Interviewer: An arginine stands out at this site: a long, positively charged side chain in a loop, beside a strand the binder can pair with. What is the target, and what is the starting point?

Designer: The target is a META domain-containing protein from Flavobacteriaceae, and the binder is a minibinder of 89 residues. No binder here has been made or tested; the structures and the binding effects alike are computed.

Target sequence: MKNLKLLFTFLILTSTLISCKCFKGKSSETMINLENTSWQLIKTKDRNYVVNEEKPDGISISFADANFSSSDGCNALGGEYKTEGNTIEFGPTRATMRYCDEEYMRKFGYYVPFHSVEKFEIKNNKLYLYESDGKTLLAEYSKK
Starting design: GELTRAEKYARQLAAMFLRNRHSFDRFARKHPEKAARLSGEEMFREFLEANYEFIPAPDEPPLSEEEFRRIRALALRRARREVERRLRQ

Co-folded model of the target and the binder:
Amino acid sequence: MKNLKLLFTFLILTSTLISCKCFKGKSSETMINLENTSWQLIKTKDRNYVVNEEKPDGISISFADANFSSSDGCNALGGEYKTEGNTIEFGPTRATMRYCDEEYMRKFGYYVPFHSVEKFEIKNNKLYLYESDGKTLLAEYSKK
Amino acid sequence: GELTRAEKYARQLAAMFLRNRHSFDRFARKHPEKAARLSGEEMFREFLEANYEFIPAPDEPPLSEEEFRRIRALALRRARREVERRLRQ
Repeated sequence: MKNLKLLFTFLILTSTLISCKCFKGKSSETMINLENTSWQLIKTKDRNYVVNEEKPDGISISFADANFSSSDGCNALGGEYKTEGNTIEFGPTRATMRYCDEEYMRKFGYYVPFHSVEKFEIKNNKLYLYESDGKTLLAEYSKK
Repeated sequence: GELTRAEKYARQLAAMFLRNRHSFDRFARKHPEKAARLSGEEMFREFLEANYEFIPAPDEPPLSEEEFRRIRALALRRARREVERRLRQ
């Protein structure tokens, strides 16, 4: 009786510990965690990114300290972000107010509608940003 | 050129708004009391204030509050004309 209770207690305790560790460790979905990552723009909904010799560094997005940092080709963009599962919310965007004319923006401007983004996916070293339907692609990036 | 400073920035802000229309529509749906009460320009101001913090660029002259208010009004009018133009095509 005493040994059976100890065996049953050990099985329950072991099962709980294994479940907790397996859940956290196995399903840690590093592809869901954006913090401390950086990505290079491939395309937006409206256009493919075109490498230009005059601006070879391209357009990126970085995630650090619960903030994102990016650019539209003219102005610096940044703000807070948060994720829950496959959902992402970009908070208010801190943006510089530099003027760039239409010809400049046609060549070097790329716009990601961050406040329309509600879902994200990380797959094969790419980051996909979607509208709420999880299907309408707003931006695609490659891992830096 | 011939464009005033306000007109230049209004073109840029209008383009940003047009590309972010889904976000603006969602903002209006999340705030039905505001959407029922406010004019389109007031609603646009509310959207920008809720979703953007504009910071002066160090290499550009700063914009006054009056200039920015005029820029928002011009941007909204420009964006509405562009939406109407696209619907006619």

That arginine is the target's Arg98. In the starting model, the binder's Asp59 forms a salt bridge with it, and Ala57 and Glu60 pack against it. Nearby, binder strand 1 pairs with target Thr93, Ala95 and Met97, while helix 1 runs past Tyr99, Tyr111 and His115. Helix 4 adds a salt bridge from Arg78 to target Glu102.

Interviewer: Start on helix 1, with R11W. What does this replacement do?

Designer: It is predicted to be harmless, with no real gain, so the working design stays as it is. Arg11 only grazes target Glu102, whereas Trp11 packs against it. The extra contact may count for little because an aromatic ring offers no charge to answer the glutamate's.

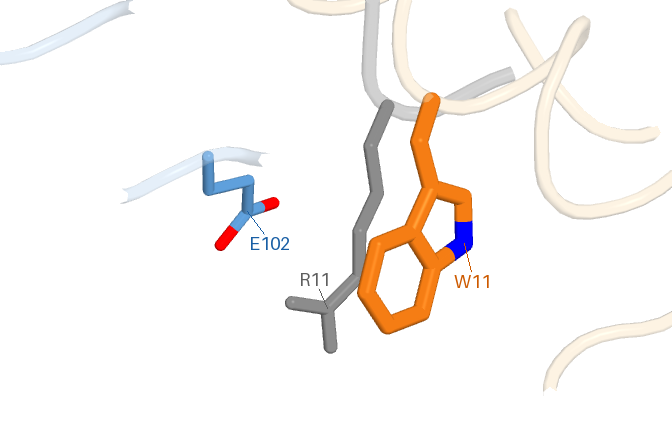
R11W, with the old side chain in gray, the new one in orange and target Glu102 in blue. Throughout, dashed lines are the polar contacts of just the one model drawn; the discussion ignores those that don't recur across predictions.

Interviewer: Further along the same helix, R19G strips a side chain away entirely. How does it rank?

Designer: It ranks better in the predictions and becomes the working design. Arg19 packs on target Tyr111; Gly19 gives that up, but its backbone hydrogen-bonds to Ser116, and the binder's Ala15 now packs on Tyr111. A likely reason is size: without the long arginine, the helix may fit more easily here.

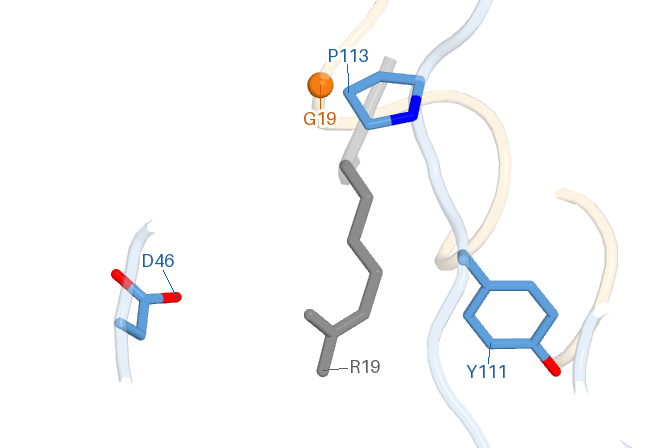
R19G, shown with target residues Asp46, Tyr111 and Pro113.

Interviewer: Next is M16F, also on helix 1, trading a flexible side chain for an aromatic one.

Designer: This variant is a poorer predicted binder, and the working design keeps Met16. Both side chains pack on target Tyr111, so the direct contact doesn't explain the drop. Elsewhere, Tyr9 loses its packing on Arg98 and Ile55 its packing on Thr96. Ser23 swaps a hydrogen bond to the backbone of His115 for one to Ser116.

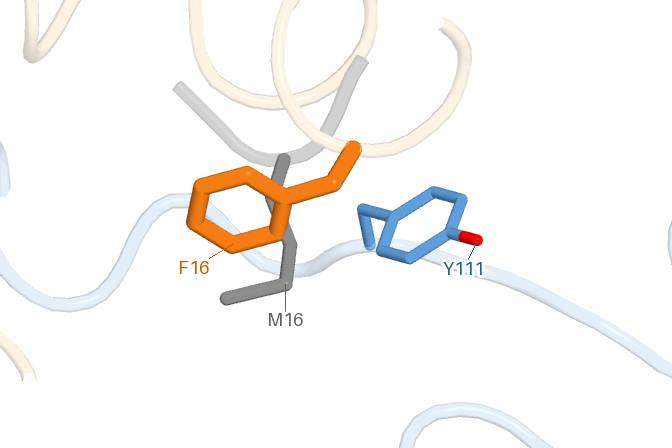
M16F, shown with target Tyr111.

Interviewer: Strand 1 now. What about Y52T?

Designer: It is predicted to be very harmful, and it is not kept. In the working design, Tyr52 packs on target Thr93 and His115. With Thr52, the model no longer settles on a trustworthy placement, so there are no new contacts to read. Threonine is much smaller and has no aromatic ring, which probably leaves those two residues poorly covered.

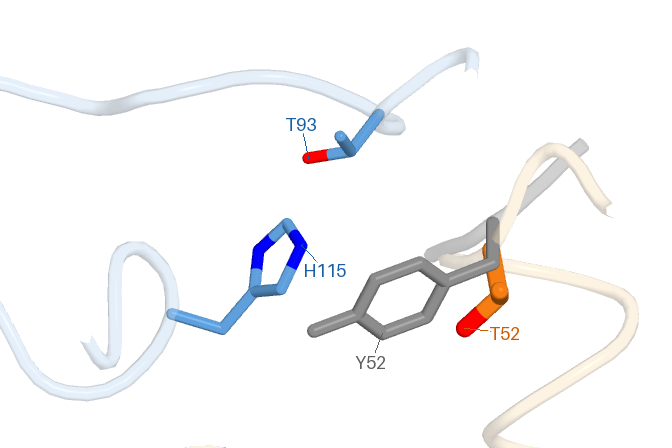
Y52T, with the variant laid onto the earlier design's pose beside target Thr93 and His115.

Interviewer: Back to helix 1 for H22S, a ring exchanged for a small hydroxyl.

Designer: Predicted affinity is higher, and Ser22 joins the working design. His22 has no lasting contact with the target, while Ser22 hydrogen-bonds to Ser116. Neighboring Ser23 shifts its own hydrogen bond from the backbone of His115 to that of Ser116. Packing by Ile55 on Thr96 and by Glu60 on Arg98 drops out, so the gain isn't free. A small polar side chain plausibly suits this polar spot.

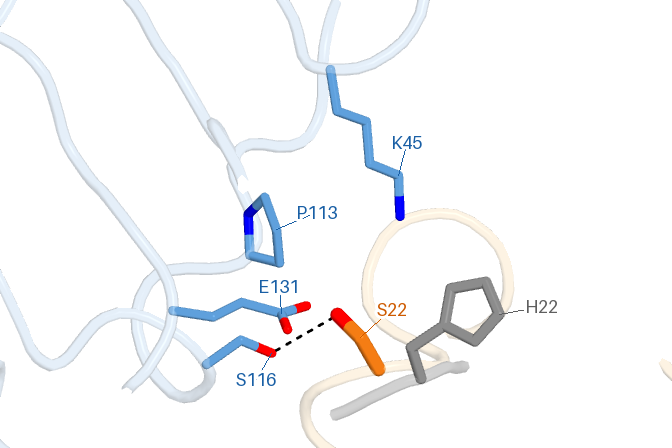
H22S, with the old binder laid onto the new pose and target residues Lys45, Pro113, Ser116 and Glu131 drawn.

Interviewer: Position 19 comes up again, this time with G19I. Does a greasy side chain do well there?

Designer: No, it ranks worse, and Gly19 stays. Ile19 does pack on target Tyr111 and Pro113, which Gly19 only brushes, and Ser23 and Asn51 each gain a hydrogen bond to His115, Ser23's being to its backbone. More contact doesn't bring a better prediction. Since glycine is favored over both arginine and isoleucine, bulk itself may be the problem.

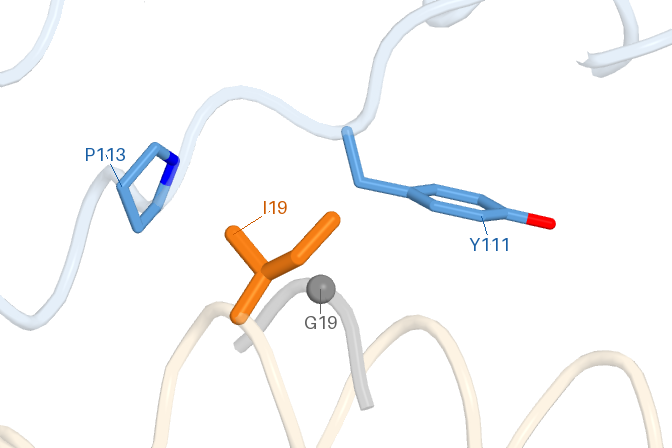
G19I, shown with target Tyr111 and Pro113.

Interviewer: Now two replacements at once on helix 1: Q12Y + N20W.

Designer: Together they make a far poorer predicted binder, and neither is carried forward. Gln12 hydrogen-bonds to the backbone of target Arg98 and Cys100 and packs on Tyr99. Tyr12 leaves all of that and turns to Asp72 and Asn75. Asn20 packs on Pro113, but Trp20 makes only slight contact with it and Val112. Losing the polar amide of Gln12 is a plausible cause, though the pair can't be separated.

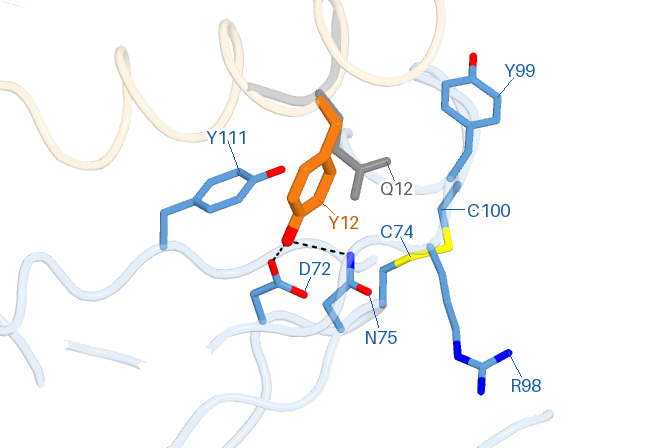
Q12Y, shown with target residues Asp72, Cys74, Asn75, Arg98, Tyr99, Cys100 and Tyr111.

Interviewer: On helix 4, R77E reverses a charge.

Designer: It is predicted to be harmless, and the working design is unchanged. Neither Arg77 nor Glu77 holds any lasting contact with the target, which probably explains why even a charge reversal matters so little. Small shifts appear elsewhere: Tyr9 loses its hydrogen bond to the backbone of Met97, and Ile55 packs on Ala95.

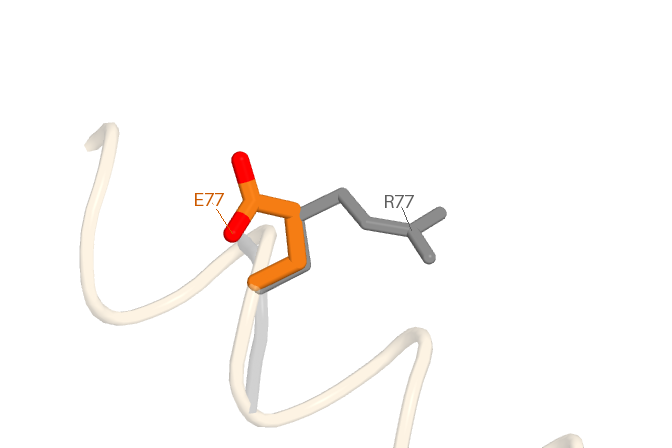
R77E, with no target residue close enough to be drawn.

Interviewer: And Y9M, on the first helix?

Designer: Its predicted affinity is about level with the working design's, which keeps Tyr9. The tyrosine hydrogen-bonds to the backbone of target Met97 and packs on Met97 and Arg98. Met9 has no such hydrogen bond, but packs on Met97 and Tyr99. Gln12 also trades its hydrogen bond to the backbone of Arg98 for one to Tyr111. Both residues can pack on Met97, which may be enough to keep the balance.

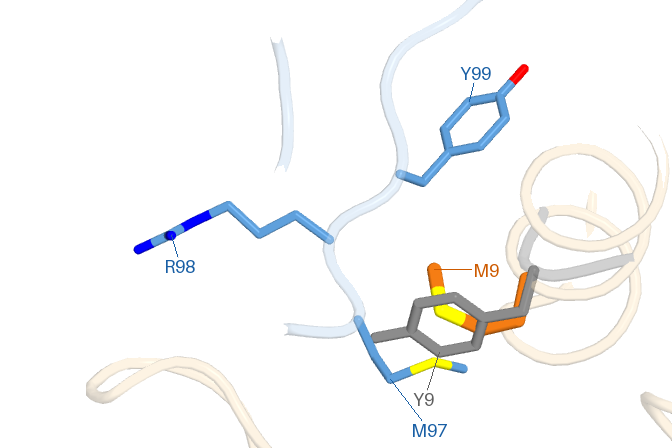
Y9M, shown with target residues Met97, Arg98 and Tyr99.

Interviewer: Another pair, F54L + P58R: one replacement in strand 1, one in the loop after it.

Designer: The two together are predicted to be harmless, and the working design stands. Phe54 packs on target Ala95 and Met97; Leu54 keeps only Met97. Pro58 skims Arg98, and Arg58 has no lasting contact, perhaps because like charges repel. Ser22 gains a hydrogen bond from its backbone to Ser116. A level result for two replacements could still hide opposite effects.

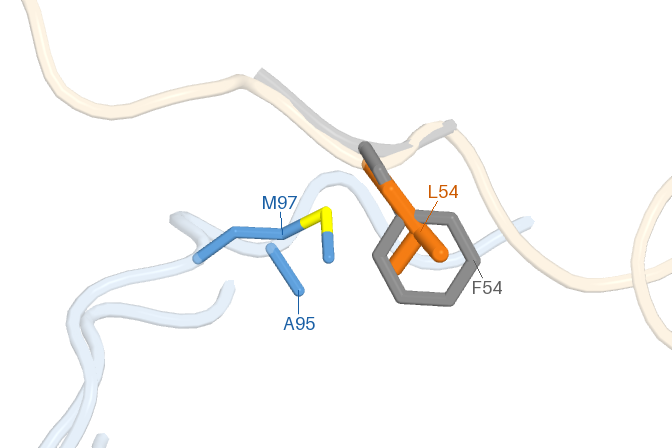
F54L, shown with target Ala95 and Met97.

Interviewer: Helix 3 next, with A50F, a much larger side chain.

Designer: It ranks about the same, so Ala50 remains. Alanine and phenylalanine alike make only fleeting contact with target Pro92. The added ring seems to find nothing on the target to cover, which fits the flat result.

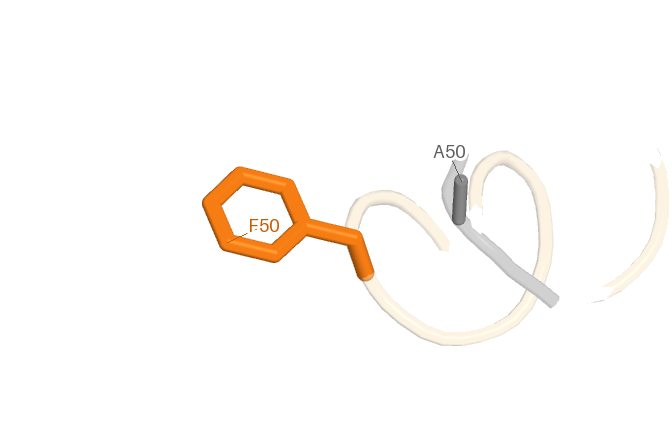
A50F, with no target residue close enough to be drawn.

Interviewer: M16F returns, now alongside another helix 1 replacement: A10G + M16F.

Designer: This variant is a better predicted binder, and both replacements enter the working design. Phe16 packs on target Leu77 as well as Tyr111, while position 10 has no lasting contact before or after. Arg21 gains a salt bridge with Asp46, and Ser23 gains hydrogen bonds to the backbone of Pro113 and His115. Ala15 gives up its packing on Tyr111. The aromatic ring may suit Leu77 and Tyr111, yet M16F alone ranks worse earlier. Since then both H22S and A10G have been added, so the credit can't be assigned.

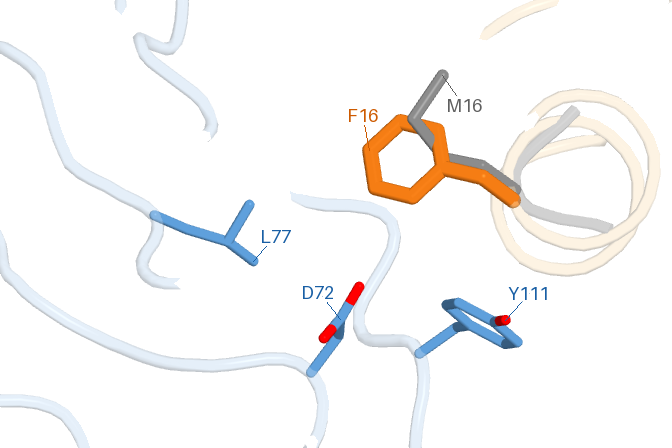
M16F, shown with target residues Asp72, Leu77 and Tyr111.

Interviewer: Two charged positions change together in E60D + R78E. What happens?

Designer: The pair is predicted to be harmful and is dropped. Glu60 packs on target Arg98, but the shorter Asp60 only touches Met97 lightly. Arg78 forms a salt bridge with Glu102, and Glu78 has no lasting contact. Putting a negative charge near Glu102 likely hurts, though the shares of the two replacements are unknown. The Arg21 salt bridge with Asp46 also disappears.

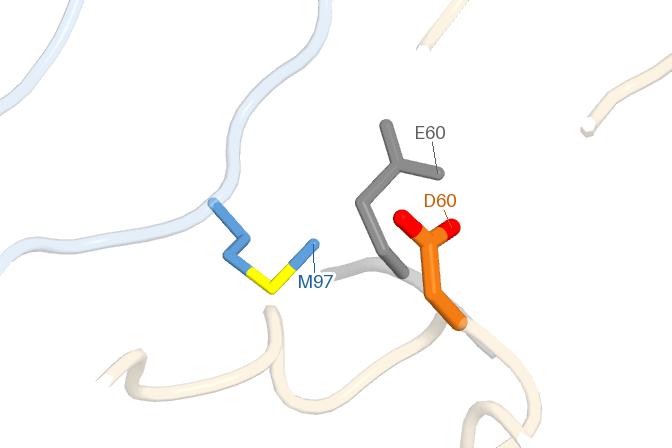
E60D, with the old binder laid onto the new pose beside target Met97.

Interviewer: In strand 1, I55L only rearranges a greasy side chain.

Designer: It makes next to no difference to predicted affinity, and Ile55 stays. The backbone hydrogen bonds to target Ala95 and Met97 persist, while side-chain packing moves from Thr96 to Arg94. Both residues are similarly sized and nonpolar, which probably makes them interchangeable here.

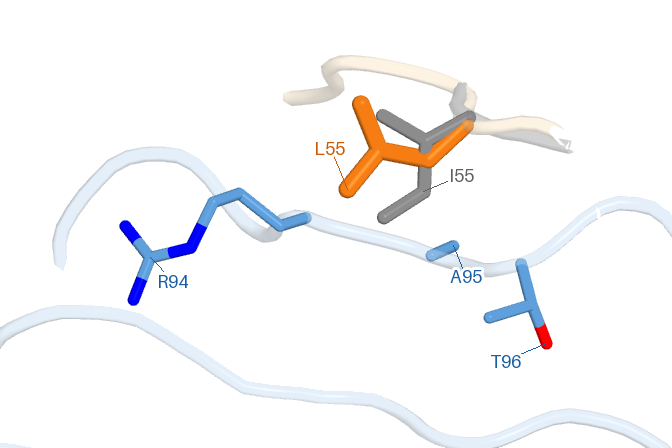
I55L, shown with target residues Arg94, Ala95 and Thr96.

Interviewer: Near the start of helix 1, K8N shortens a side chain and removes its charge.

Designer: It ranks far worse, and Lys8 is retained. Asn8 still packs on target Tyr99 and even gains a hydrogen bond to the backbone of Arg98. Around it, though, Tyr9 loses its packing on Arg98 and Tyr99, and Gln12 loses its hydrogen bond to the backbone of Arg98. Those losses may contribute, but the contacts don't fully account for so large a drop.

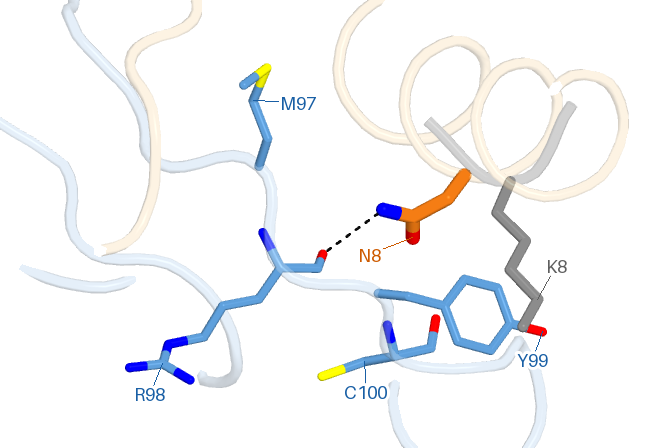
K8N, with the old binder laid onto the new pose and target residues Met97, Arg98, Tyr99 and Cys100 drawn.

Interviewer: And R11Q + P58N, one on helix 1 and one in the loop?

Designer: Together they give a poorer predicted binder, and neither is kept. Gln11 hydrogen-bonds to target Tyr99, where Arg11 only grazes Glu102; Asn58 has no lasting contact. Meanwhile two salt bridges vanish, Arg21 with Asp46 and Arg26 with Glu89. Losing those charge pairs may outweigh the new hydrogen bond, but the pair leaves the cause open.

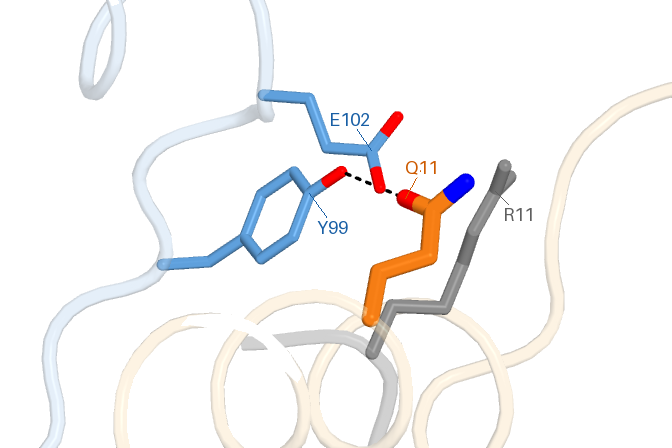
R11Q, shown with target Tyr99 and Glu102.

Interviewer: Which design comes out on top overall?

Designer: The one carrying A10G, M16F, R19G and H22S. It ranks far better than the starting design in the predictions, and its modelled interface is a confident one.

Final design: GELTRAEKYGRQLAAFFLGNRSSFDRFARKHPEKAARLSGEEMFREFLEANYEFIPAPDEPPLSEEEFRRIRALALRRARREVERRLRQ

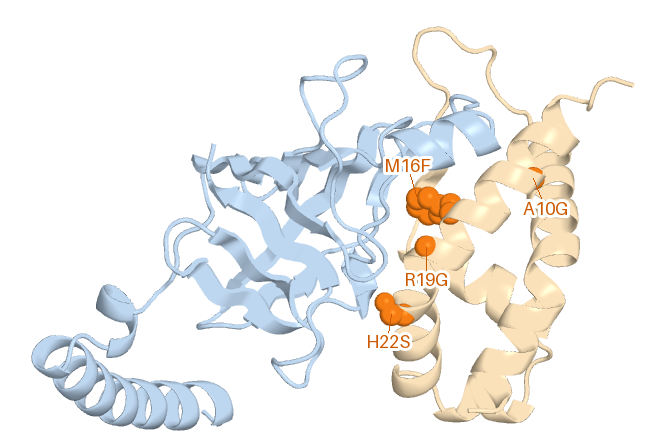
The whole final complex, with the target in pale blue, the binder in pale orange and the side chains that differ from the start as orange spheres.

Interviewer: So what does this target want from a binder?

Designer: The predictions favor a strand that pairs with target Thr93, Ala95 and Met97, with an aromatic residue at position 52 to cover Thr93 and His115. Positions 54 and 55 want nonpolar side chains but seem relaxed about which, though leucine at 54 is tried only with P58R. Position 9 accepts tyrosine or methionine against Met97.

On helix 1, they favor lysine at 8, and probably glutamine at 12 to reach the backbone around Arg98. Position 19 is best left as glycine, and 22 suits a small polar serine near Ser116. Phenylalanine at 16 can work against Leu77 and Tyr111, but it depends on its surroundings.

Charges should oppose the target's: acidic residues at 59 and 60 near Arg98, and basic ones at 21, 26 and 78 facing Asp46, Glu89, Glu118 and Glu102. Of these, only 60 and 78 are varied, and only together.

What to avoid is bulk at 19, a small residue at 52, the loss of lysine at 8 and, probably, a negative charge at 78. Positions 50 and 77 offer little to gain. Above all, a new contact is not a gain in itself: G19I and K8N both add some and still rank worse.